Biochemist: The target is the acyl-CoA thioester hydrolase YbgC: MREAPARPAVHSLPVRVYYEDTDAGGVLYHASHVRFFERGRTEFLRSAGILQSELNAAPAAERVLFVVRRMTIDYLKPAFLDDLLSVETVVREITGTRVSMGQTLLRGDMPLATAEVLVVAIGADLRPVRVPDAIAARLSAPQHGQD

The starting minibinder is: SRRENLRALNALLRAAREAKRAGDTRAYRAALREFARREAPDIRRLTGPPVASASVELNGDSFTSTIDFFYPGDPRARRRRRR

In silico complex, binder last:
Amino acid sequence: MREAPARPAVHSLPVRVYYEDTDAGGVLYHASHVRFFERGRTEFLRSAGILQSELNAAPAAERVLFVVRRMTIDYLKPAFLDDLLSVETVVREITGTRVSMGQTLLRGDMPLATAEVLVVAIGADLRPVRVPDAIAARLSAPQHGQD
Amino acid sequence: SRRENLRALNALLRAAREAKRAGDTRAYRAALREFARREAPDIRRLTGPPVASASVELNGDSFTSTIDFFYPGDPRARRRRRR
Repeated sequence: MREAPARPAVHSLPVRVYYEDTDAGGVLYHASHVRFFERGRTEFLRSAGILQSELNAAPAAERVLFVVRRMTIDYLKPAFLDDLLSVETVVREITGTRVSMGQTLLRGDMPLATAEVLVVAIGADLRPVRVPDAIAARLSAPQHGQD
Repeated sequence: SRRENLRALNALLRAAREAKRAGDTRAYRAALREFARREAPDIRRLTGPPVASASVELNGDSFTSTIDFFYPGDPRARRRRRR
């Protein structure tokens, strides 16, 4: 069946819920969502050819660090021990020093949580810098590894 | 401990839902403020930057958490916090 474009082919990372991720009743702890979303963003960057360790090791004039400025997370439904979930990540917009990203945590096709993440590029002088053109181009390209 | 904090967070969500059903706005806000306060250290560990503000709102059976962070050089971080 052909679904509406609301669920296009996007970068997806599988994550399993372990005991360490849950409360005493086997329900996914809320801070664990943040960890799963962070892993999803890291692997999204990797799939676009962006390794954060290489950005950090660049000469000072070219060094960029991406930091989260804001997260808005909607916790919709619980997840449980042994659930196999997926983290979907998309870039919404790149403007100046900022990258806006959307993420969804799913069990199968069911959204359990969504996140809007605002990321800022920081230079070696610890001030916001424009997202480098090469990086912006990679982040804006069609999803890698998922097509 | 992490487990103790998780139990406290879940209890706070239950208390907020009970307060909302009872129309007790002060208890509702207090529970959600405490939820946000308890969540912030774990969020900071996971993202790195210090938390500038956090808020939580219930929406039926779901809730929304909004967290702002200080970034290096952020003017809001210039206020003397180390007293």

Structural biologist: Every structure and change in binding described here is predicted, not measured.

Biochemist: What does Arg2→Leu do in the binder's first helix?

Structural biologist: It ranks about the same as the start, so Arg2 stays. Leucine still touches target Tyr29, but gives up a hydrogen bond to the backbone of target Glu20. It also removes a positive charge near target Arg35, so the effects may cancel.

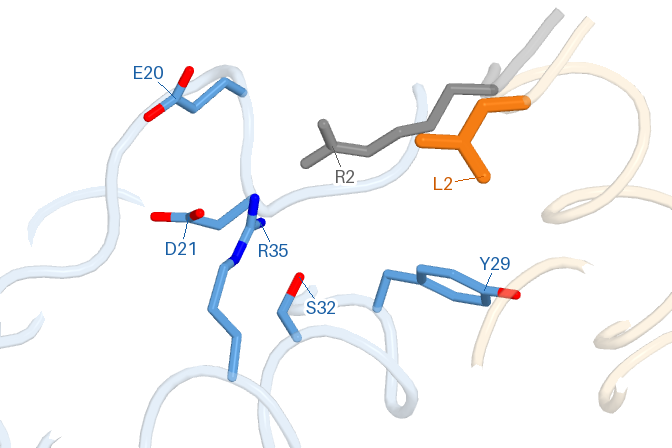
Arg2→Leu, with the old side chain gray, the new one orange, and target residues including Glu20, Tyr29 and Arg35 blue. Only one of the repeated predictions is pictured each time, with dashes for its possible hydrogen bonds; only those that persist from model to model count as bonds in the text.

Biochemist: What about Phe35→Ile/Phe63→Asn/Ser65→Thr/Gly73→Ala?

Structural biologist: That is a large predicted loss, and the binder cannot be placed reliably. Originally, Phe63 in its second strand rests against target His30 and Tyr75. A small polar asparagine may suit those rings poorly, but the other mutations could contribute.

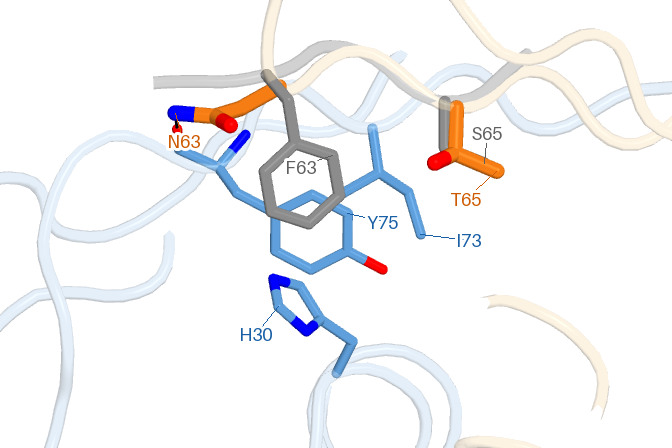
Phe63→Asn/Ser65→Thr beside target His30, Ile73 and Tyr75.

Biochemist: And Asp68→Glu, along that strand?

Structural biologist: Predicted binding is essentially unchanged. Aspartate forms salt bridges with target Arg69 and Arg70, whereas the longer glutamate simply lies against Arg70. Those bridges therefore seem dispensable.

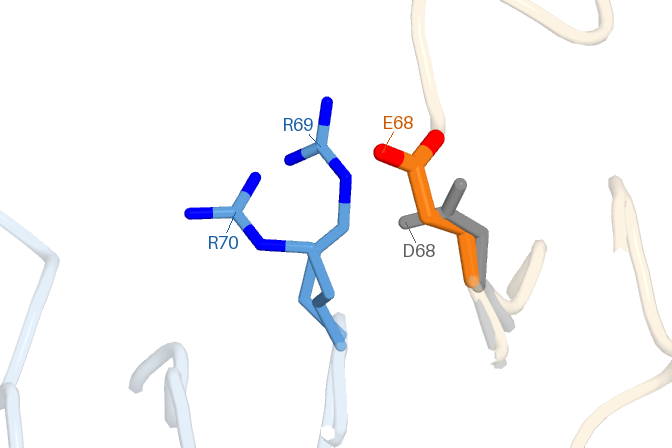
Asp68→Glu with target Arg69 and Arg70.

Biochemist: How does Arg2→Trp/Asp42→Lys/Ser62→Met/Asp68→Trp fare?

Structural biologist: It ranks worse. Trp2 trades the arginine's contacts for target Val27, and Met62 touches target Leu76 as serine did. Lys42 loses the hydrogen bond to target Tyr29, while Trp68 meets target Arg69 and Arg70 without salt bridges. Losing these polar interactions together may outweigh the added surface.

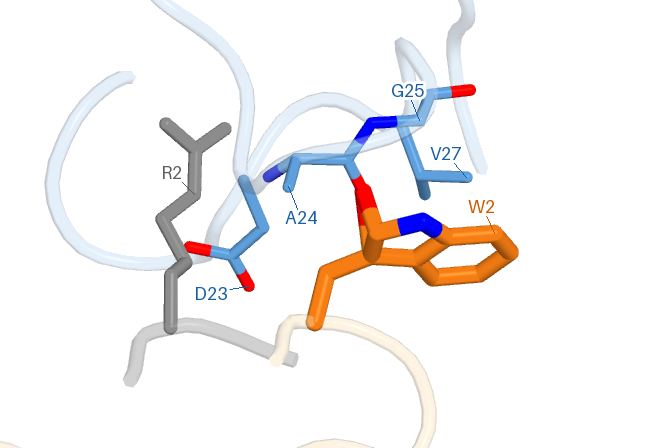
Arg2→Trp near target Asp23 and Val27, with the old binder laid onto the new pose.

Biochemist: What happens with Ile67→Leu?

Structural biologist: The ranking hardly moves. Either residue hydrogen-bonds to target Met71 backbone to backbone, a strand pairing that appears indifferent to where this side chain branches.

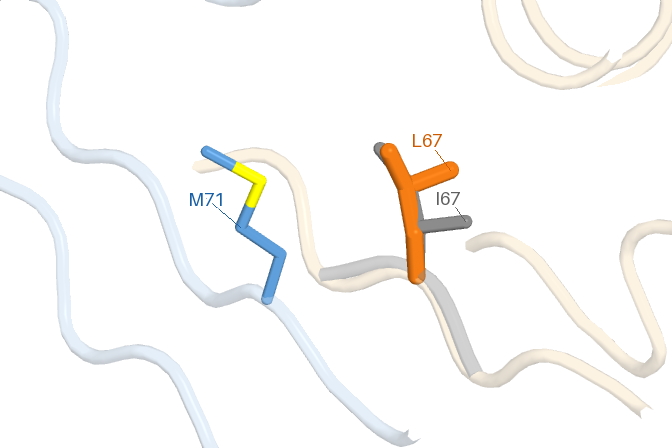
Ile67→Leu opposite target Met71.

Biochemist: And Thr64→Ile?

Structural biologist: It is predicted to bind about as well. Isoleucine stays against target Asp74 but lacks the hydroxyl to hydrogen-bond with it. Binder Asn59 and Ser62 now bond to that aspartate, which may compensate.

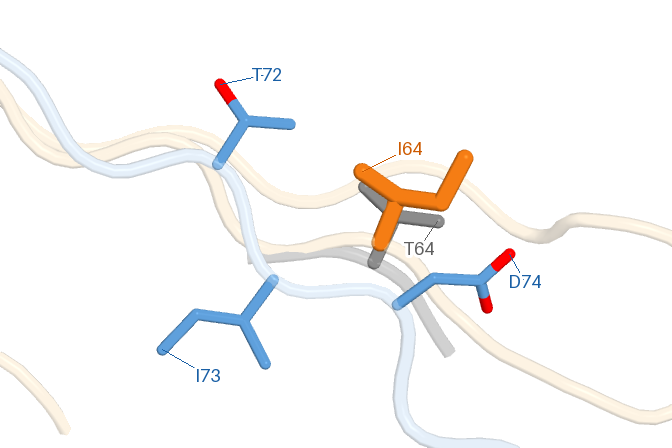
Thr64→Ile beside target Thr72, Ile73 and Asp74.

Biochemist: What comes of Leu6→Trp/Asp42→Leu/Thr47→Phe/Ser65→Trp?

Structural biologist: This design is expected to be a weaker binder. Trp6 adds a hydrogen bond to target Asp23, Phe47 settles against target Val34, and Trp65 reaches target His30 and Tyr75. However, Leu42 loses the hydrogen bond and most of the contact with target Tyr29. That loss, or crowding by the new rings, could be responsible.

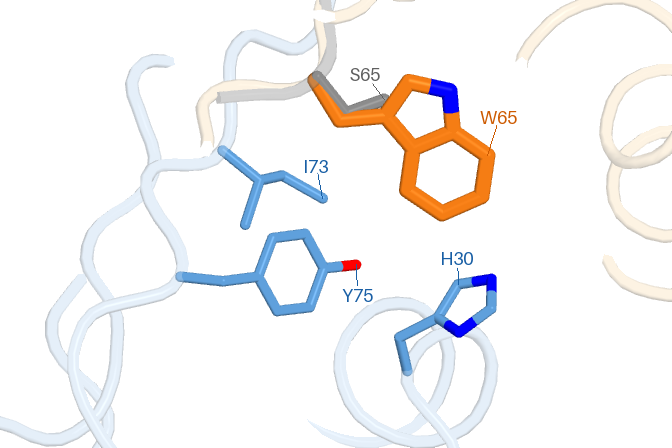
Ser65→Trp with target His30, Ile73 and Tyr75.

Biochemist: And Asn10→Arg/Ser62→Trp/Thr64→His/Arg76→Trp?

Structural biologist: It ranks worse, leaving the start as the best design so far. Arg10 gains a salt bridge to target Asp23, Trp62 spreads across target Tyr75 through Pro78, His64 keeps a hydrogen bond to target Asp74, and Trp76 removes a like charge near target Arg69. These favorable-looking contacts do not explain the result.

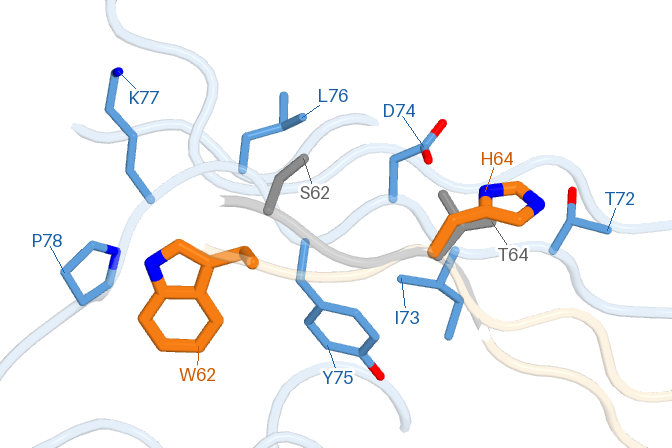
Ser62→Trp/Thr64→His along target Thr72 through Pro78.

Biochemist: What about Phe35→Asp/Phe63→Leu/Asp68→Ser/Pro72→Asn?

Structural biologist: It is predicted to bind far worse, with no dependable model of the complex. The mutations remove the Phe63 ring beside target His30 and Tyr75, the charge facing target Arg69 and Arg70, and the proline against target Leu126. Both large losses so far alter binder Phe35 and Phe63, but neither isolates a cause.

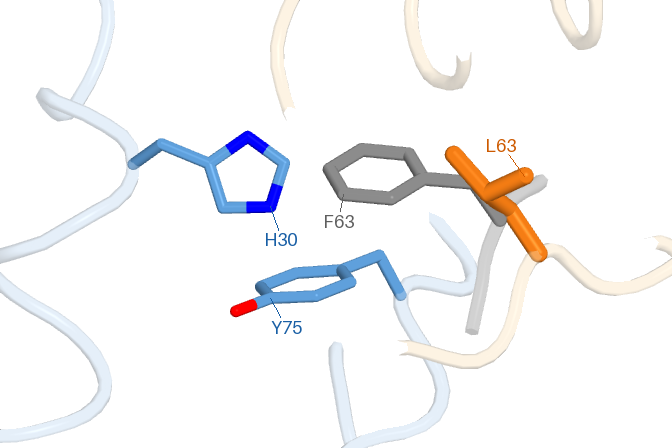
Phe63→Leu near target His30 and Tyr75.

Biochemist: What does Arg44→Glu do in the binder's second helix?

Structural biologist: It ranks better and becomes the best design so far. Neither side chain has a lasting contact with the target, although binder Pro72 now meets target Val67. The contacts offer no direct explanation; reversing the charge might influence the binder's own fold or its longer-range electrostatics.

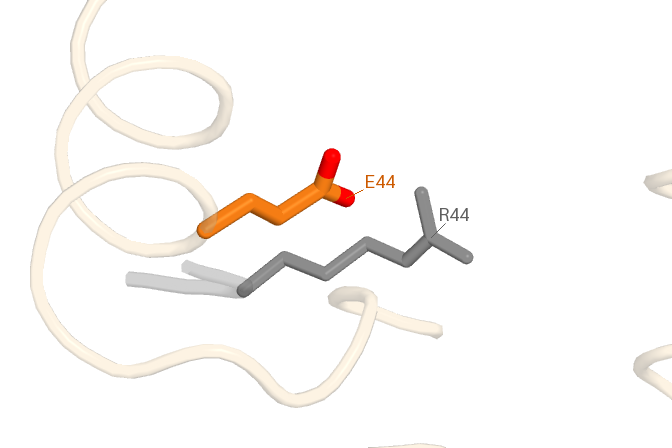
Arg44→Glu, with no target residue close enough to draw.

Biochemist: With Glu44 in place, what about Phe63→Asp?

Structural biologist: The predicted loss is large. Aspartate retains the backbone hydrogen bond and contact with target Tyr75, but the binder shifts, and its Leu9 and Glu39 lose their interactions with target His30. This mutation alone shows that position 63 is sensitive, plausibly because a short, charged side chain is costly to shield from water there.

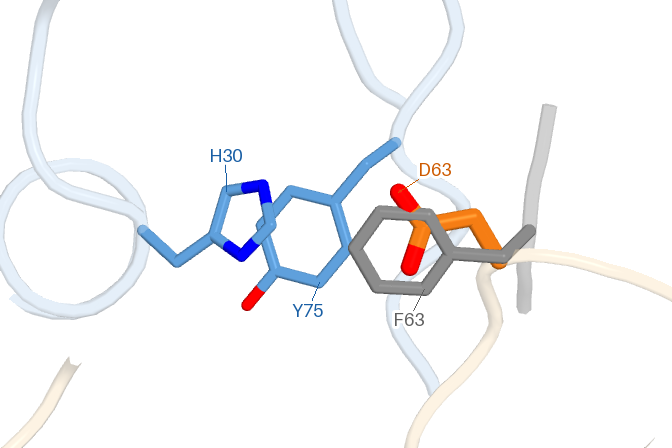
Phe63→Asp beside target His30 and Tyr75.

Biochemist: And Tyr71→Leu, in the loop after the strand?

Structural biologist: It ranks level with the best design so far and is not kept. Tyrosine lies against target Ile122 and Pro128, while leucine finds target Arg69 and Val120. One largely nonpolar patch apparently substitutes for another.

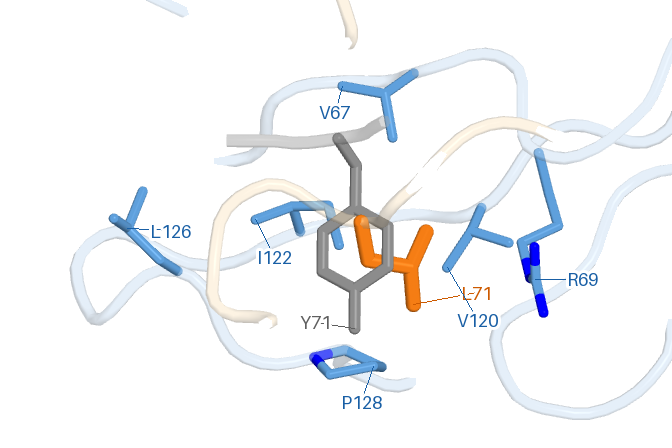
Tyr71→Leu among target Arg69, Val120, Ile122 and Pro128.

Biochemist: How does Ser65→Met fare?

Structural biologist: It brings a predicted gain and is carried forward with Glu44. The backbone hydrogen bond to target Ile73 remains, and the longer side chain reaches target Tyr75. Binder Ile43, Tyr71 and Pro72 also gain contacts, while the first helix loses some. Flexible, nonpolar methionine may fill space that serine leaves empty. Tryptophan also reaches Tyr75 in a design that ranks worse, but its accompanying mutations cloud the comparison.

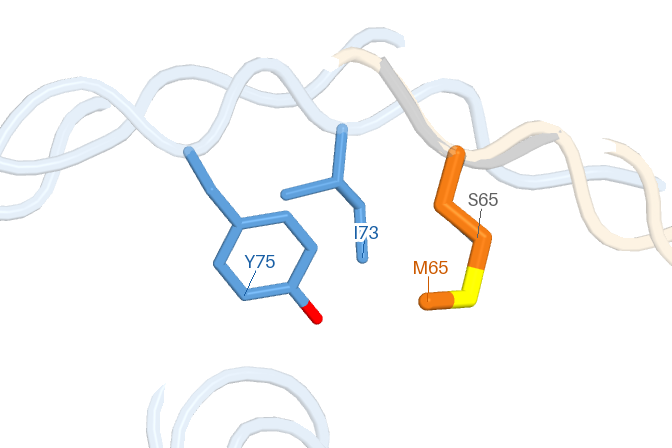
Ser65→Met with target Ile73 and Tyr75.

Biochemist: What about Ile43→Trp in the second helix?

Structural biologist: Expected binding is weaker, so Ile43 stays. Either residue touches target Ala31, but with tryptophan, binder Leu6, Phe35 and Ser62 lose contact with target Asp23, His30 and Leu76, respectively. The bulky ring may nudge other parts of the interface apart.

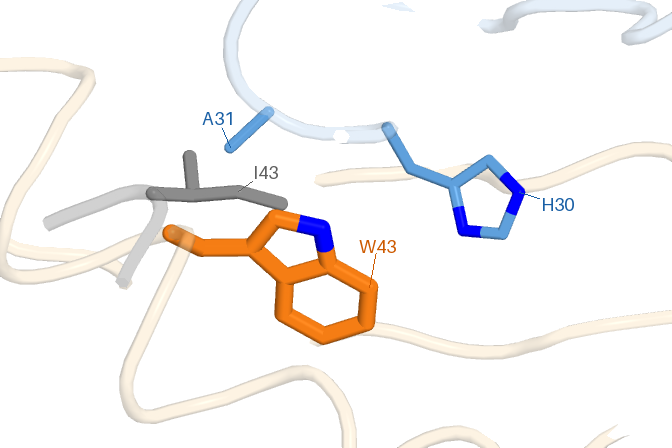
Ile43→Trp near target His30 and Ala31.

Biochemist: And Leu6→Gln/Leu9→Gln/Glu39→Ser/Phe63→Met?

Structural biologist: This is predicted to bind better and becomes the best design so far. Gln6 adds a hydrogen bond to the backbone of target Ala24, Gln9 adds one to target Tyr29, and Ser39 preserves the bond to target His30. Met63 keeps phenylalanine's contacts with target His30 and Tyr75, although binder Met65 no longer reaches Tyr75. The glutamines may suit this partly polar target loop better than leucines, but no mutation can be credited alone.

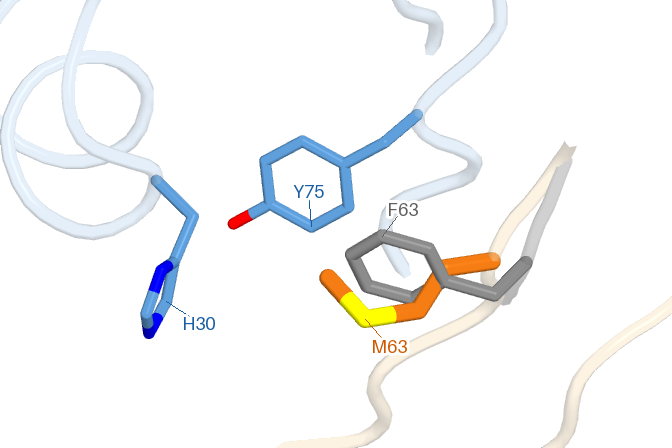
Phe63→Met beside target His30 and Tyr75.

Biochemist: What does Phe69→Trp do in the second strand?

Structural biologist: It ranks about the same, so Phe69 stays. Tryptophan keeps the contacts with target Val68 and Met71 and the backbone bond to target Arg69, and also reaches target Val34 and Arg70. There seems to be room for the larger ring, but no clear benefit.

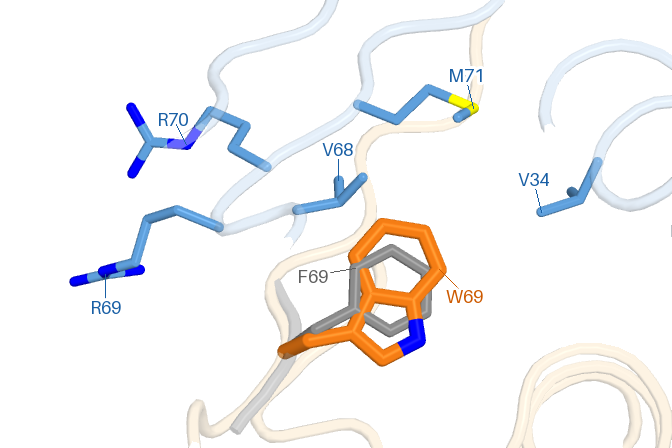
Phe69→Trp among target Val34, Val68, Arg69, Arg70 and Met71.

Biochemist: Which design is best overall?

Structural biologist: The one carrying Leu6→Gln/Leu9→Gln/Glu39→Ser/Arg44→Glu/Phe63→Met/Ser65→Met, which ranks far better than the start and has a confidently predicted interface.

Its sequence is: SRRENQRAQNALLRAAREAKRAGDTRAYRAALREFARRSAPDIERLTGPPVASASVELNGDSMTMTIDFFYPGDPRARRRRRR

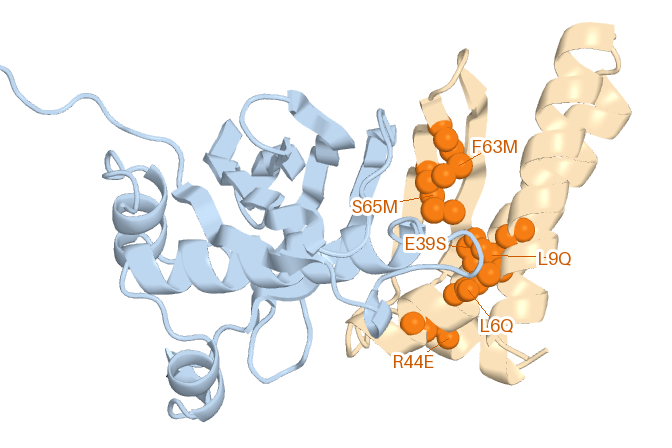
The final complex, with the target pale blue, the binder pale orange, and side chains that differ from the start as orange spheres.

Biochemist: What does this target want from a binder?

Structural biologist: The predictions favor a strand whose positions 63, 65, 67 and 69 pair through the backbone with target Tyr75, Ile73, Met71 and Arg69. Near target His30 and Tyr75, they favor methionine or phenylalanine at binder position 63 and methionine at 65. Further along, binder Phe69, Tyr71 and Pro72 cover a largely nonpolar surface, with some latitude at 69 and 71.

On the helices, the best design offers hydrogen-bonding side chains, Gln6, Gln9, Ser39 and Asp42, to target Ala24, Tyr29 and His30. It keeps the moderately sized Ile43 against target Ala31, and glutamate is preferred to arginine at 44, away from the interface.

The predictions argue against aspartate at 63 and tryptophan at 43. Replacing Asp42 or adding several bulky rings also looks risky, though that evidence comes only from combined mutations. Extra contact alone does not reliably bring a predicted gain.